Interviewer: The target is a DUF552 domain-containing protein from a Candidatus Aenigmatarchaeota archaeon, possibly just one domain of it: MALRDFLPRKKEEVGEEEIKVIDEERVKEEEKIKIKIEKLVKSEDVDKIIRFARQMVVIVKTQELQKKDFGYMQTLIEKLKRNCKQNKIDIVGTQDGYLILAPSFVEIARE

The starting binder is a nanobody, numbered sequentially along its chain: QVQLQESGGGLVQSGGSLRLSCAASRNFFGFGVMGWYRQAPGNQRELVASIFSGGSTNYVDSVKGRFTISRDIAENTVYLQMNSLNPEDTAVYYCKGFFWDEDDFGDYWGKGTQVTVSS

A model of the two together, with the target as the first chain:
């Protein structure tokens, strides 16, 4: 039983496939999915949030906005919603006053 | 589709009290804001009080200390307790909601309830 004969079987059997799997796992780990936490308080925040939400999941805190007036909150939420639609960004509200924004390659599972 | 229904309006003497109710056809206290608007003859509709899903409230200055907005989450209802009423409070009172409704924010108005305060 020569070392050469044993080595080709192991190489043929698992070598290149194991290296490829390891490389893909390392690439996937280096390309981690980002989640950004942002506040929505003023109109300028909408543009910033949308820029992030094209590329990553954004969790939006609205608690400070909820201390403003009714009309101001409605106006900003409607602006954000229009921009999400225009950019194929999915958006969902939570019971605690957070919005979750997801880019087109991320699905927000409902129910 | 969410529907808002006001009740509790009527005729009351100056200094009296009324409690308005706004019932929603389904639970909507997860995320958003509810409020009361009023419109007196010849005037624009104005915000009176609002309550956010997190519980914070806002009032127009003319009603602070006299009116209280509150909610009953289990009954899907918002209330406006109106004390120390005066003739200037005479108006149609409208419930309004702007809140997350399944997959989107909805913008809803009630039909209004008349409040008349006699001197």

How does it sit?

Designer: It lies across a helical surface and the neighboring strands. Its Val33, Leu47, Ser50 and Lys96 surround the target's Phe70, while CDR2 meets the target's Gln66. Binder Phe98 lies along the helix, and Phe31 and Trp100 reach the strands. Nothing here is measured; all structures and effects on binding are a model's predictions.

Interviewer: Each round mutates the template, the best design so far. Is it correct that Phe52Ile/Asp103Glu is predicted to outperform the starting one?

Designer: No, it underperforms. Phe52 in CDR2 rests against the target's Gln66 and Met73, and Asp103 in CDR3 forms a salt bridge with its Arg110. The mutations remove a ring and lengthen an acid. The variant has no reliable pose, and this round cannot separate their effects.

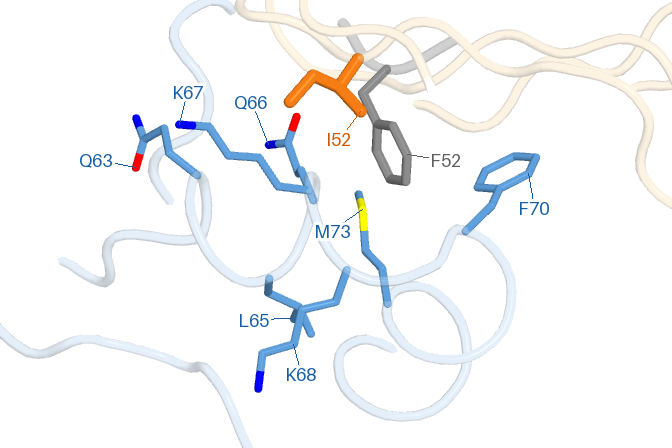
Phe52Ile near target Gln66, Phe70 and Met73, with the old side chain gray, the new one orange and target residues blue. Here and below, any dashes link polar atoms that lie close in one sampled model; a bond that most other predictions lack is treated as absent in the text.

Interviewer: Does Phe52Ile alone improve predicted recognition of the target?

Designer: No, recognition worsens, so this mutation is harmful by itself. Its new contacts are uncertain, but branched isoleucine probably cannot replace a flat ring against the target's Gln66 and Met73.

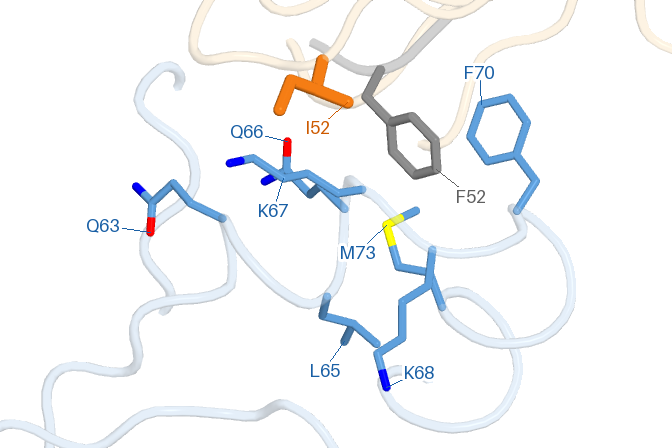
Phe52Ile with target Gln66, Lys68 and Met73.

Interviewer: Is modelled binding worse or better with Phe31Tyr/Phe98Ile?

Designer: Worse. Phe31 in CDR1 covers the target's Thr62, Gly93, Gly97 and Leu99, and Phe98 in CDR3 spans its Phe70, Gln74, Ile77 and Glu78. Adding a hydroxyl at a largely nonpolar patch could hurt, as could losing the ring along the helix. With no dependable structure, I cannot say which does.

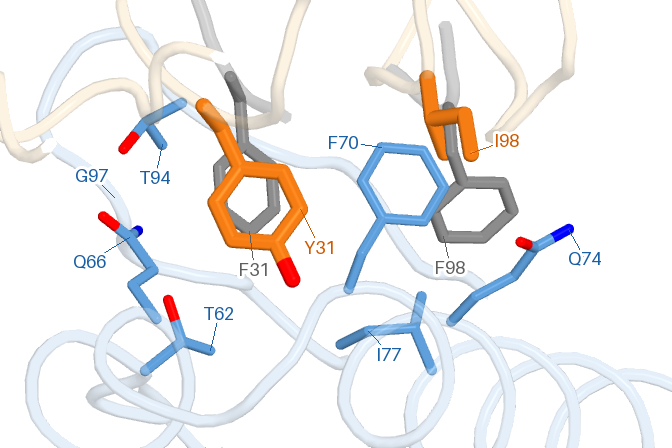
Phe31Tyr/Phe98Ile with target Thr62, Phe70, Gln74 and Ile77.

Interviewer: True or false: Gly35Phe/Ser50Gly would cost some predicted binding.

Designer: True, binding is lost. Gly35 in CDR1 just grazes the target's Phe70, while Ser50 in CDR2 sits against it. The pair adds bulk on one side and removes support on another. That may distort the space holding the target's ring, though the model cannot place the variant convincingly.

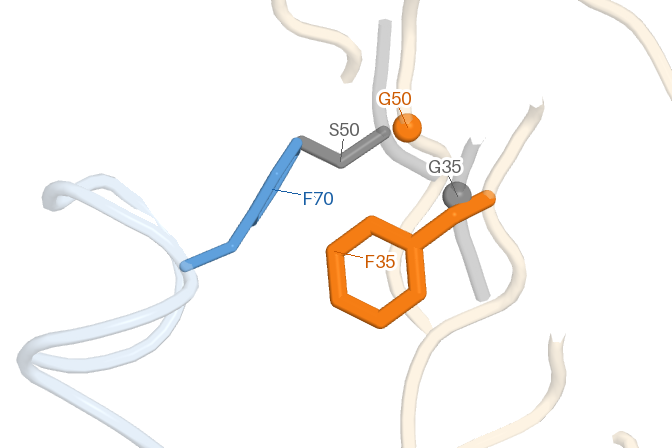
Gly35Phe/Ser50Gly beside target Phe70.

Interviewer: Would it be correct to expect Gly54Leu to outperform the template?

Designer: Correct, by a large margin. Glycine at this CDR2 position hardly reaches the target's Gln66. Leucine lies against the target's Gln63, Gln66, Asp96 and Gly97, and its backbone hydrogen-bonds to Gln66. Binder Ser53 also gains a backbone hydrogen bond to Gln66, and Phe52 reaches the target's Asp69. Even polar residues offer carbon surfaces, so leucine probably fills unused space and steadies the loop. This becomes the template.

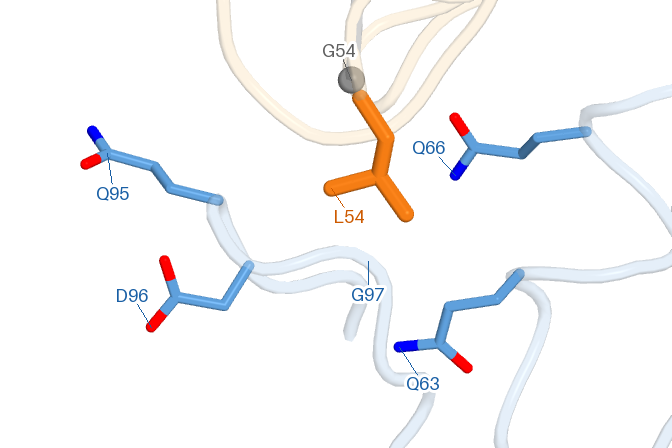
Gly54Leu with target Gln63, Gln66, Asp96 and Gly97.

Interviewer: Does Val33Pro/Gly97Leu confer better recognition in the model?

Designer: No, it worsens sharply. Val33 in CDR1 contacts the target's Phe70 and Met73, and the binder's Gly97 in CDR3 brushes Phe70. Proline restricts the backbone and removes a hydrogen-bond donor, while leucine needs room that glycine does not. Either might disturb the fit, which remains unresolved.

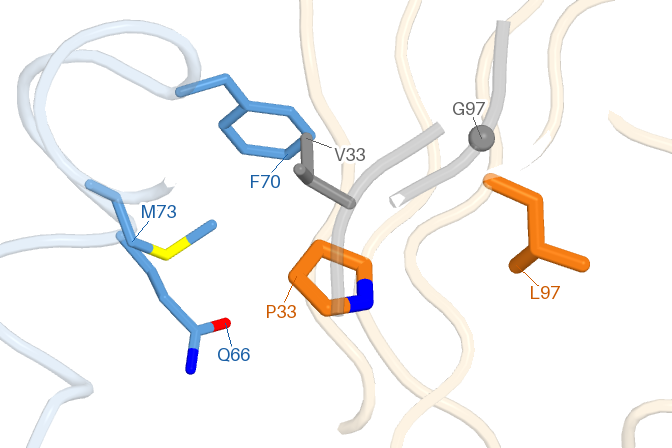
Val33Pro/Gly97Leu with target Gln66, Phe70 and Met73.

Interviewer: With Phe98Tyr/Asp107Val, is predicted binding worse or better?

Designer: Better. In CDR3, Tyr98 keeps the old ring's contacts with the target's Phe70, Gln74, Ile77 and Glu78, and adds a hydrogen bond to Glu78. Val107 gives up aspartate's hydrogen bond to Gln74 and scarcely meets that residue, but it also removes a negative charge near Glu78. Both changes plausibly suit that acid, so neither gets sole credit.

Elsewhere, framework Leu47 gains contact with the target's Asp69, and Ser50 hydrogen-bonds to the backbone of its Phe70. Binder Ser53 loses its backbone bond, Phe31 leaves target Ile77, and Leu54 leaves target Asp96. Both mutations join Leu54 in the template.

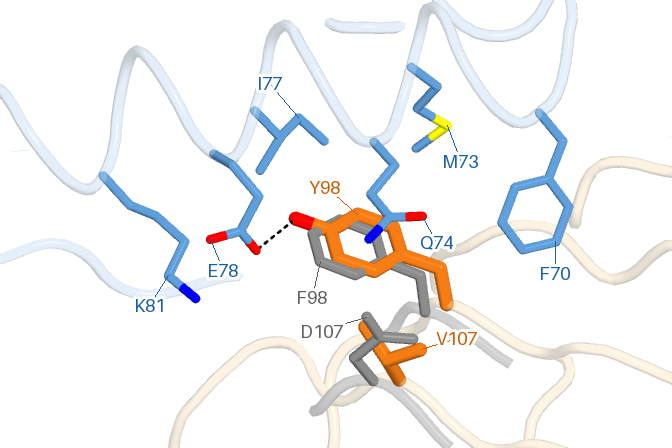
Phe98Tyr/Asp107Val with target Phe70, Gln74, Ile77 and Glu78.

Interviewer: True or false: Asp104Tyr is expected to cost binding.

Designer: True, a great deal. Asp104 in CDR3 forms a salt bridge with the target's Lys81. Tyrosine is bulky and neutral, so it cannot supply that pairing. No trustworthy pose emerges, but the result suggests the charge matters here.

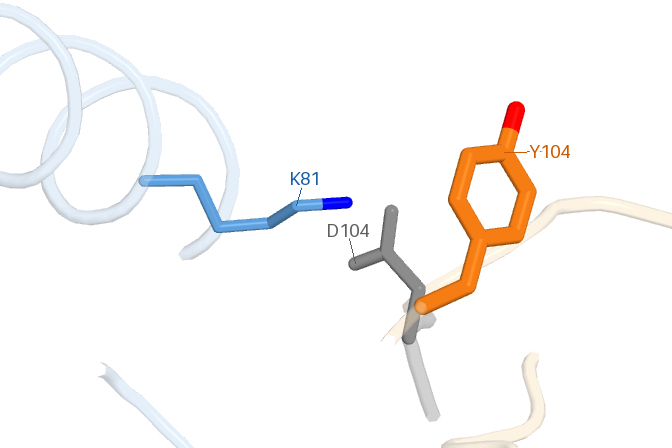
Asp104Tyr beside target Lys81.

Interviewer: Is it correct that Gly97Glu beats the template in the predictions?

Designer: No, it falls far short, and its placement is uncertain. The binder's Gly97 only skims the target's Phe70. The earlier leucine variant also fared badly, though with a second mutation. I infer that this part of CDR3 needs glycine's small size or backbone freedom.

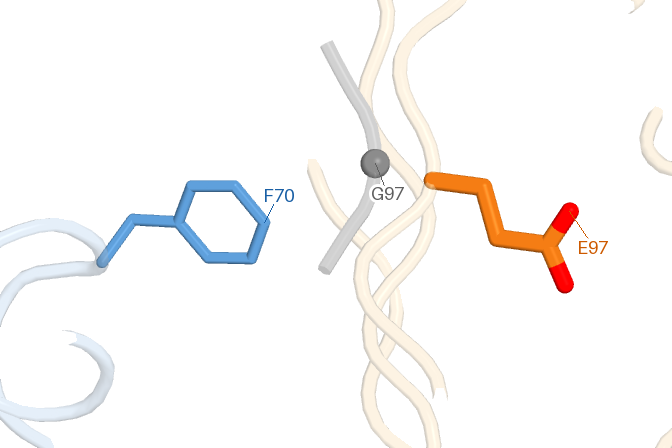
Gly97Glu beside target Phe70.

Interviewer: Does Ser50Gly/Asn58Tyr improve computed recognition?

Designer: No, it is much poorer. In CDR2, Ser50 touches the target's Phe70 and hydrogen-bonds to its backbone, while Asn58 rests on the target's Asp69. Glycine removes the hydroxyl, and tyrosine may crowd the aspartate, though the model settles on no clear arrangement. Both variants carrying Ser50Gly lose ground, but neither isolates it.

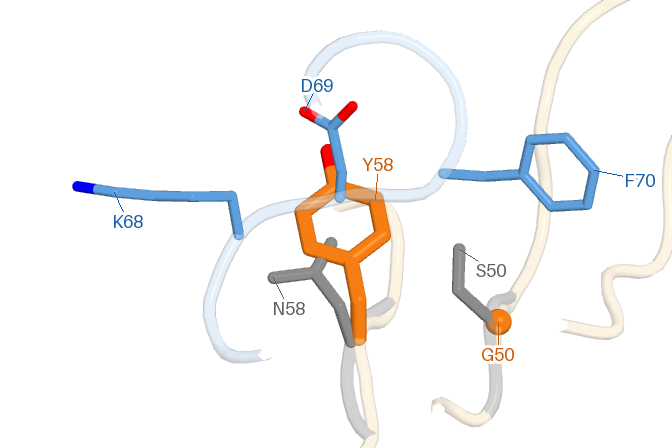
Ser50Gly/Asn58Tyr laid onto the earlier design's pose, with target Lys68, Asp69 and Phe70.

Interviewer: Is binding predicted to be worse or better with Tyr98Ser?

Designer: Far worse, with no credible pose. Serine keeps a hydroxyl but is probably too short to cover the helix from the target's Phe70 to Glu78 as this CDR3 tyrosine does. Together with the earlier variant carrying isoleucine here, that points to a need for an aromatic ring.

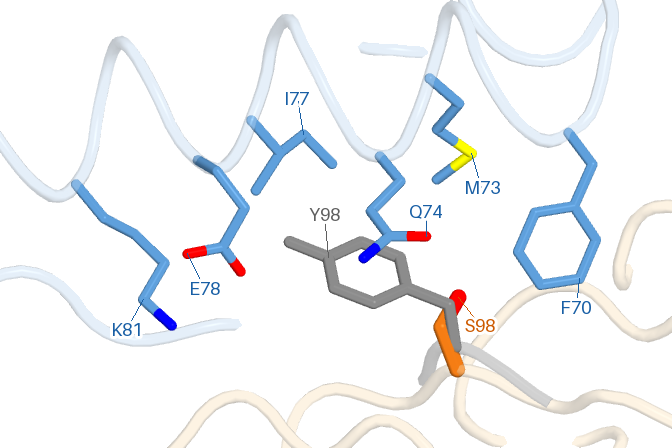
Tyr98Ser laid onto the earlier design's pose, with target Phe70, Gln74, Ile77 and Glu78.

Interviewer: True or false: Gly32Ser/Val107Pro would sacrifice some modelled binding.

Designer: True, the loss is large. Gly32 in CDR1 lightly touches the target's Gln66 and Met73, and Val107 in CDR3 its Gln74. Such faint contacts do not explain the drop, and the variant's pose is doubtful. Both mutations limit backbone freedom, so loop shape may be responsible.

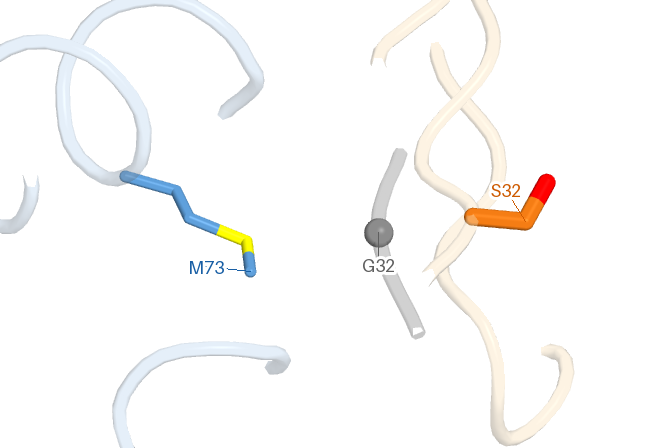
Gly32Ser laid onto the earlier design's pose, beside target Met73.

Interviewer: Is it correct to expect Phe52Met to outperform the template?

Designer: No, it does far worse. Phe52 now contacts the target's Gln66, Lys68, Asp69 and Met73, whereas the methionine variant cannot be positioned with confidence. Since isoleucine also falls short, hydrophobicity alone seems insufficient at this CDR2 position. The broad, rigid ring probably matters.

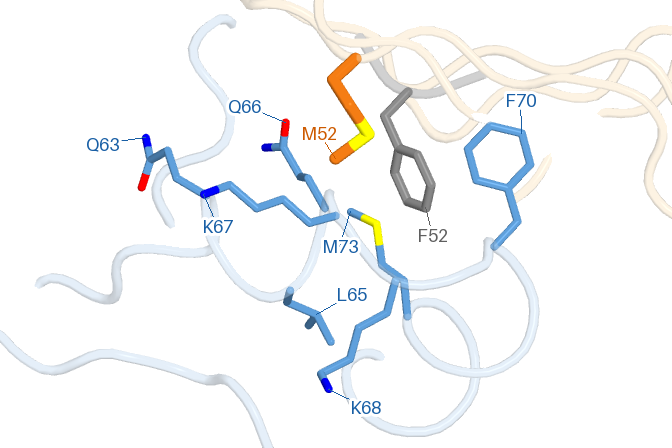
Phe52Met with target Gln66, Lys68 and Met73.

Interviewer: Does Phe31Ala/Ser56Ala confer improved recognition in the predictions?

Designer: No, recognition drops steeply. Phe31 covers the target's Thr62, Met73, Gly93, Thr94, Gly97 and Leu99, and alanine retains only Gly97. In CDR2, Ala56 loses serine's hydrogen bond to the backbone of target Gln66 and only grazes Gln66 and Lys67. The binder's Leu47 contact with Asp69 and its Ser50 hydrogen bond also disappear.

Binder Ser53 and Phe105 gain backbone hydrogen bonds to target Gln66 and Lys81 respectively, and Trp100 meets target Ile91, but these apparently do not compensate. Lost hydrophobic coverage is a plausible cause, though the serine mutation may contribute.

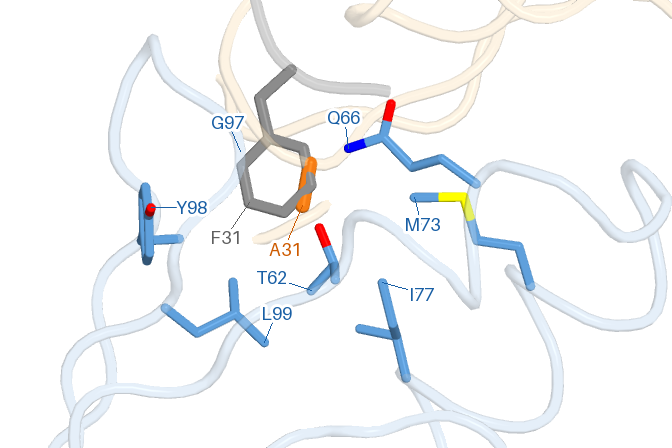
Phe31Ala with target Thr62, Met73, Gly97 and Leu99.

Interviewer: Is computed binding worse or better with Lys96Arg?

Designer: Much worse. Like lysine, arginine at this CDR3 position lies against the target's Phe70 and hydrogen-bonds to its Gln74, so its own contacts do not explain the result. Binder Ser50 does lose its bond to the Phe70 backbone, hinting that arginine's larger head shifts the fit.

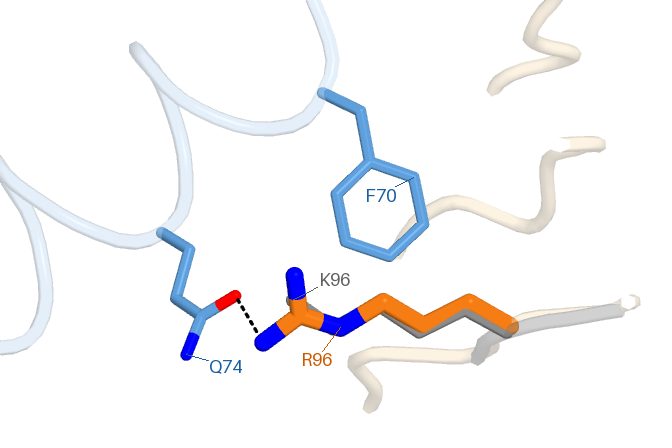
Lys96Arg with target Phe70 and Gln74.

Interviewer: True or false: Ser53Asn/Leu54Phe is predicted to cost binding.

Designer: True, and heavily. Ser53 hydrogen-bonds to the target's Gln66, while Leu54 nestles against its Gln63 and Gln66 and makes a backbone bond to the latter. Both replacements are larger and may overcrowd this stretch of CDR2. The pose is unreliable, and neither mutation can be singled out.

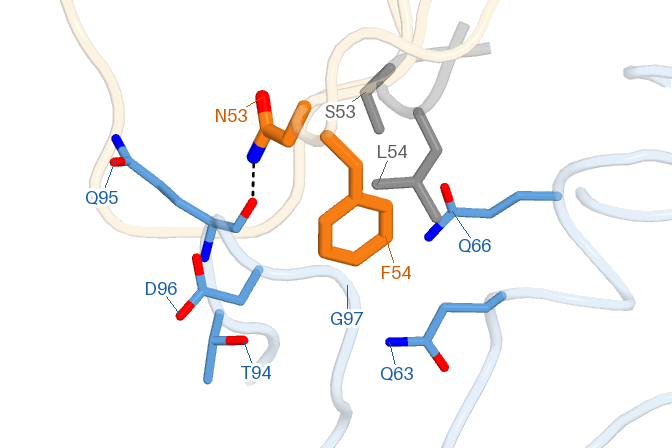
Ser53Asn/Leu54Phe with target Gln63, Gln66 and Asp96.

Interviewer: Which design comes out best overall?

Designer: The one carrying Gly54Leu/Phe98Tyr/Asp107Val. It is predicted to bind far better than the start, with moderate confidence in its interface.

Its sequence is: QVQLQESGGGLVQSGGSLRLSCAASRNFFGFGVMGWYRQAPGNQRELVASIFSLGSTNYVDSVKGRFTISRDIAENTVYLQMNSLNPEDTAVYYCKGYFWDEDDFGVYWGKGTQVTVSS

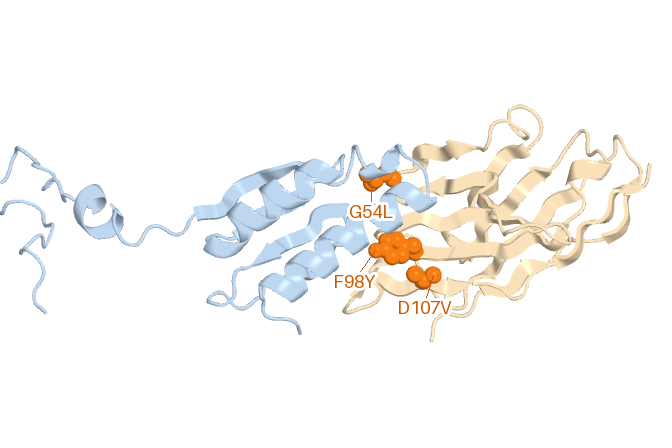
The whole final complex, with the target pale blue, the binder pale orange and side chains that differ from the start as orange spheres.

Interviewer: What does this target want from a binder?

Designer: The predictions favor a close fit around the target's Phe70, formed by binder Val33, Tyr37, Leu47, Ser50 and Lys96, with glycine kept at binder position 97. They favor aromatic rings at 52 and 98 along the helical surface, and probably at 31, where phenylalanine joins Trp100 and Phe105 in covering the strands.

Near the target's Gln66, they favor leucine at 54, flanked by the hydrogen-bonding Ser53 and Ser56. Charge should complement the helix, with an acid at 104 for target Lys81. Near target Glu78, the favored combination is a hydrogen-bonding tyrosine at 98 and a neutral residue at 107.

They argue against replacing those rings with smaller or flexible side chains, removing the acid at 104, or putting arginine at 96. Prolines in the contacting loops and extra bulk around the target's Phe70 also look risky, though much of that evidence comes from paired mutations.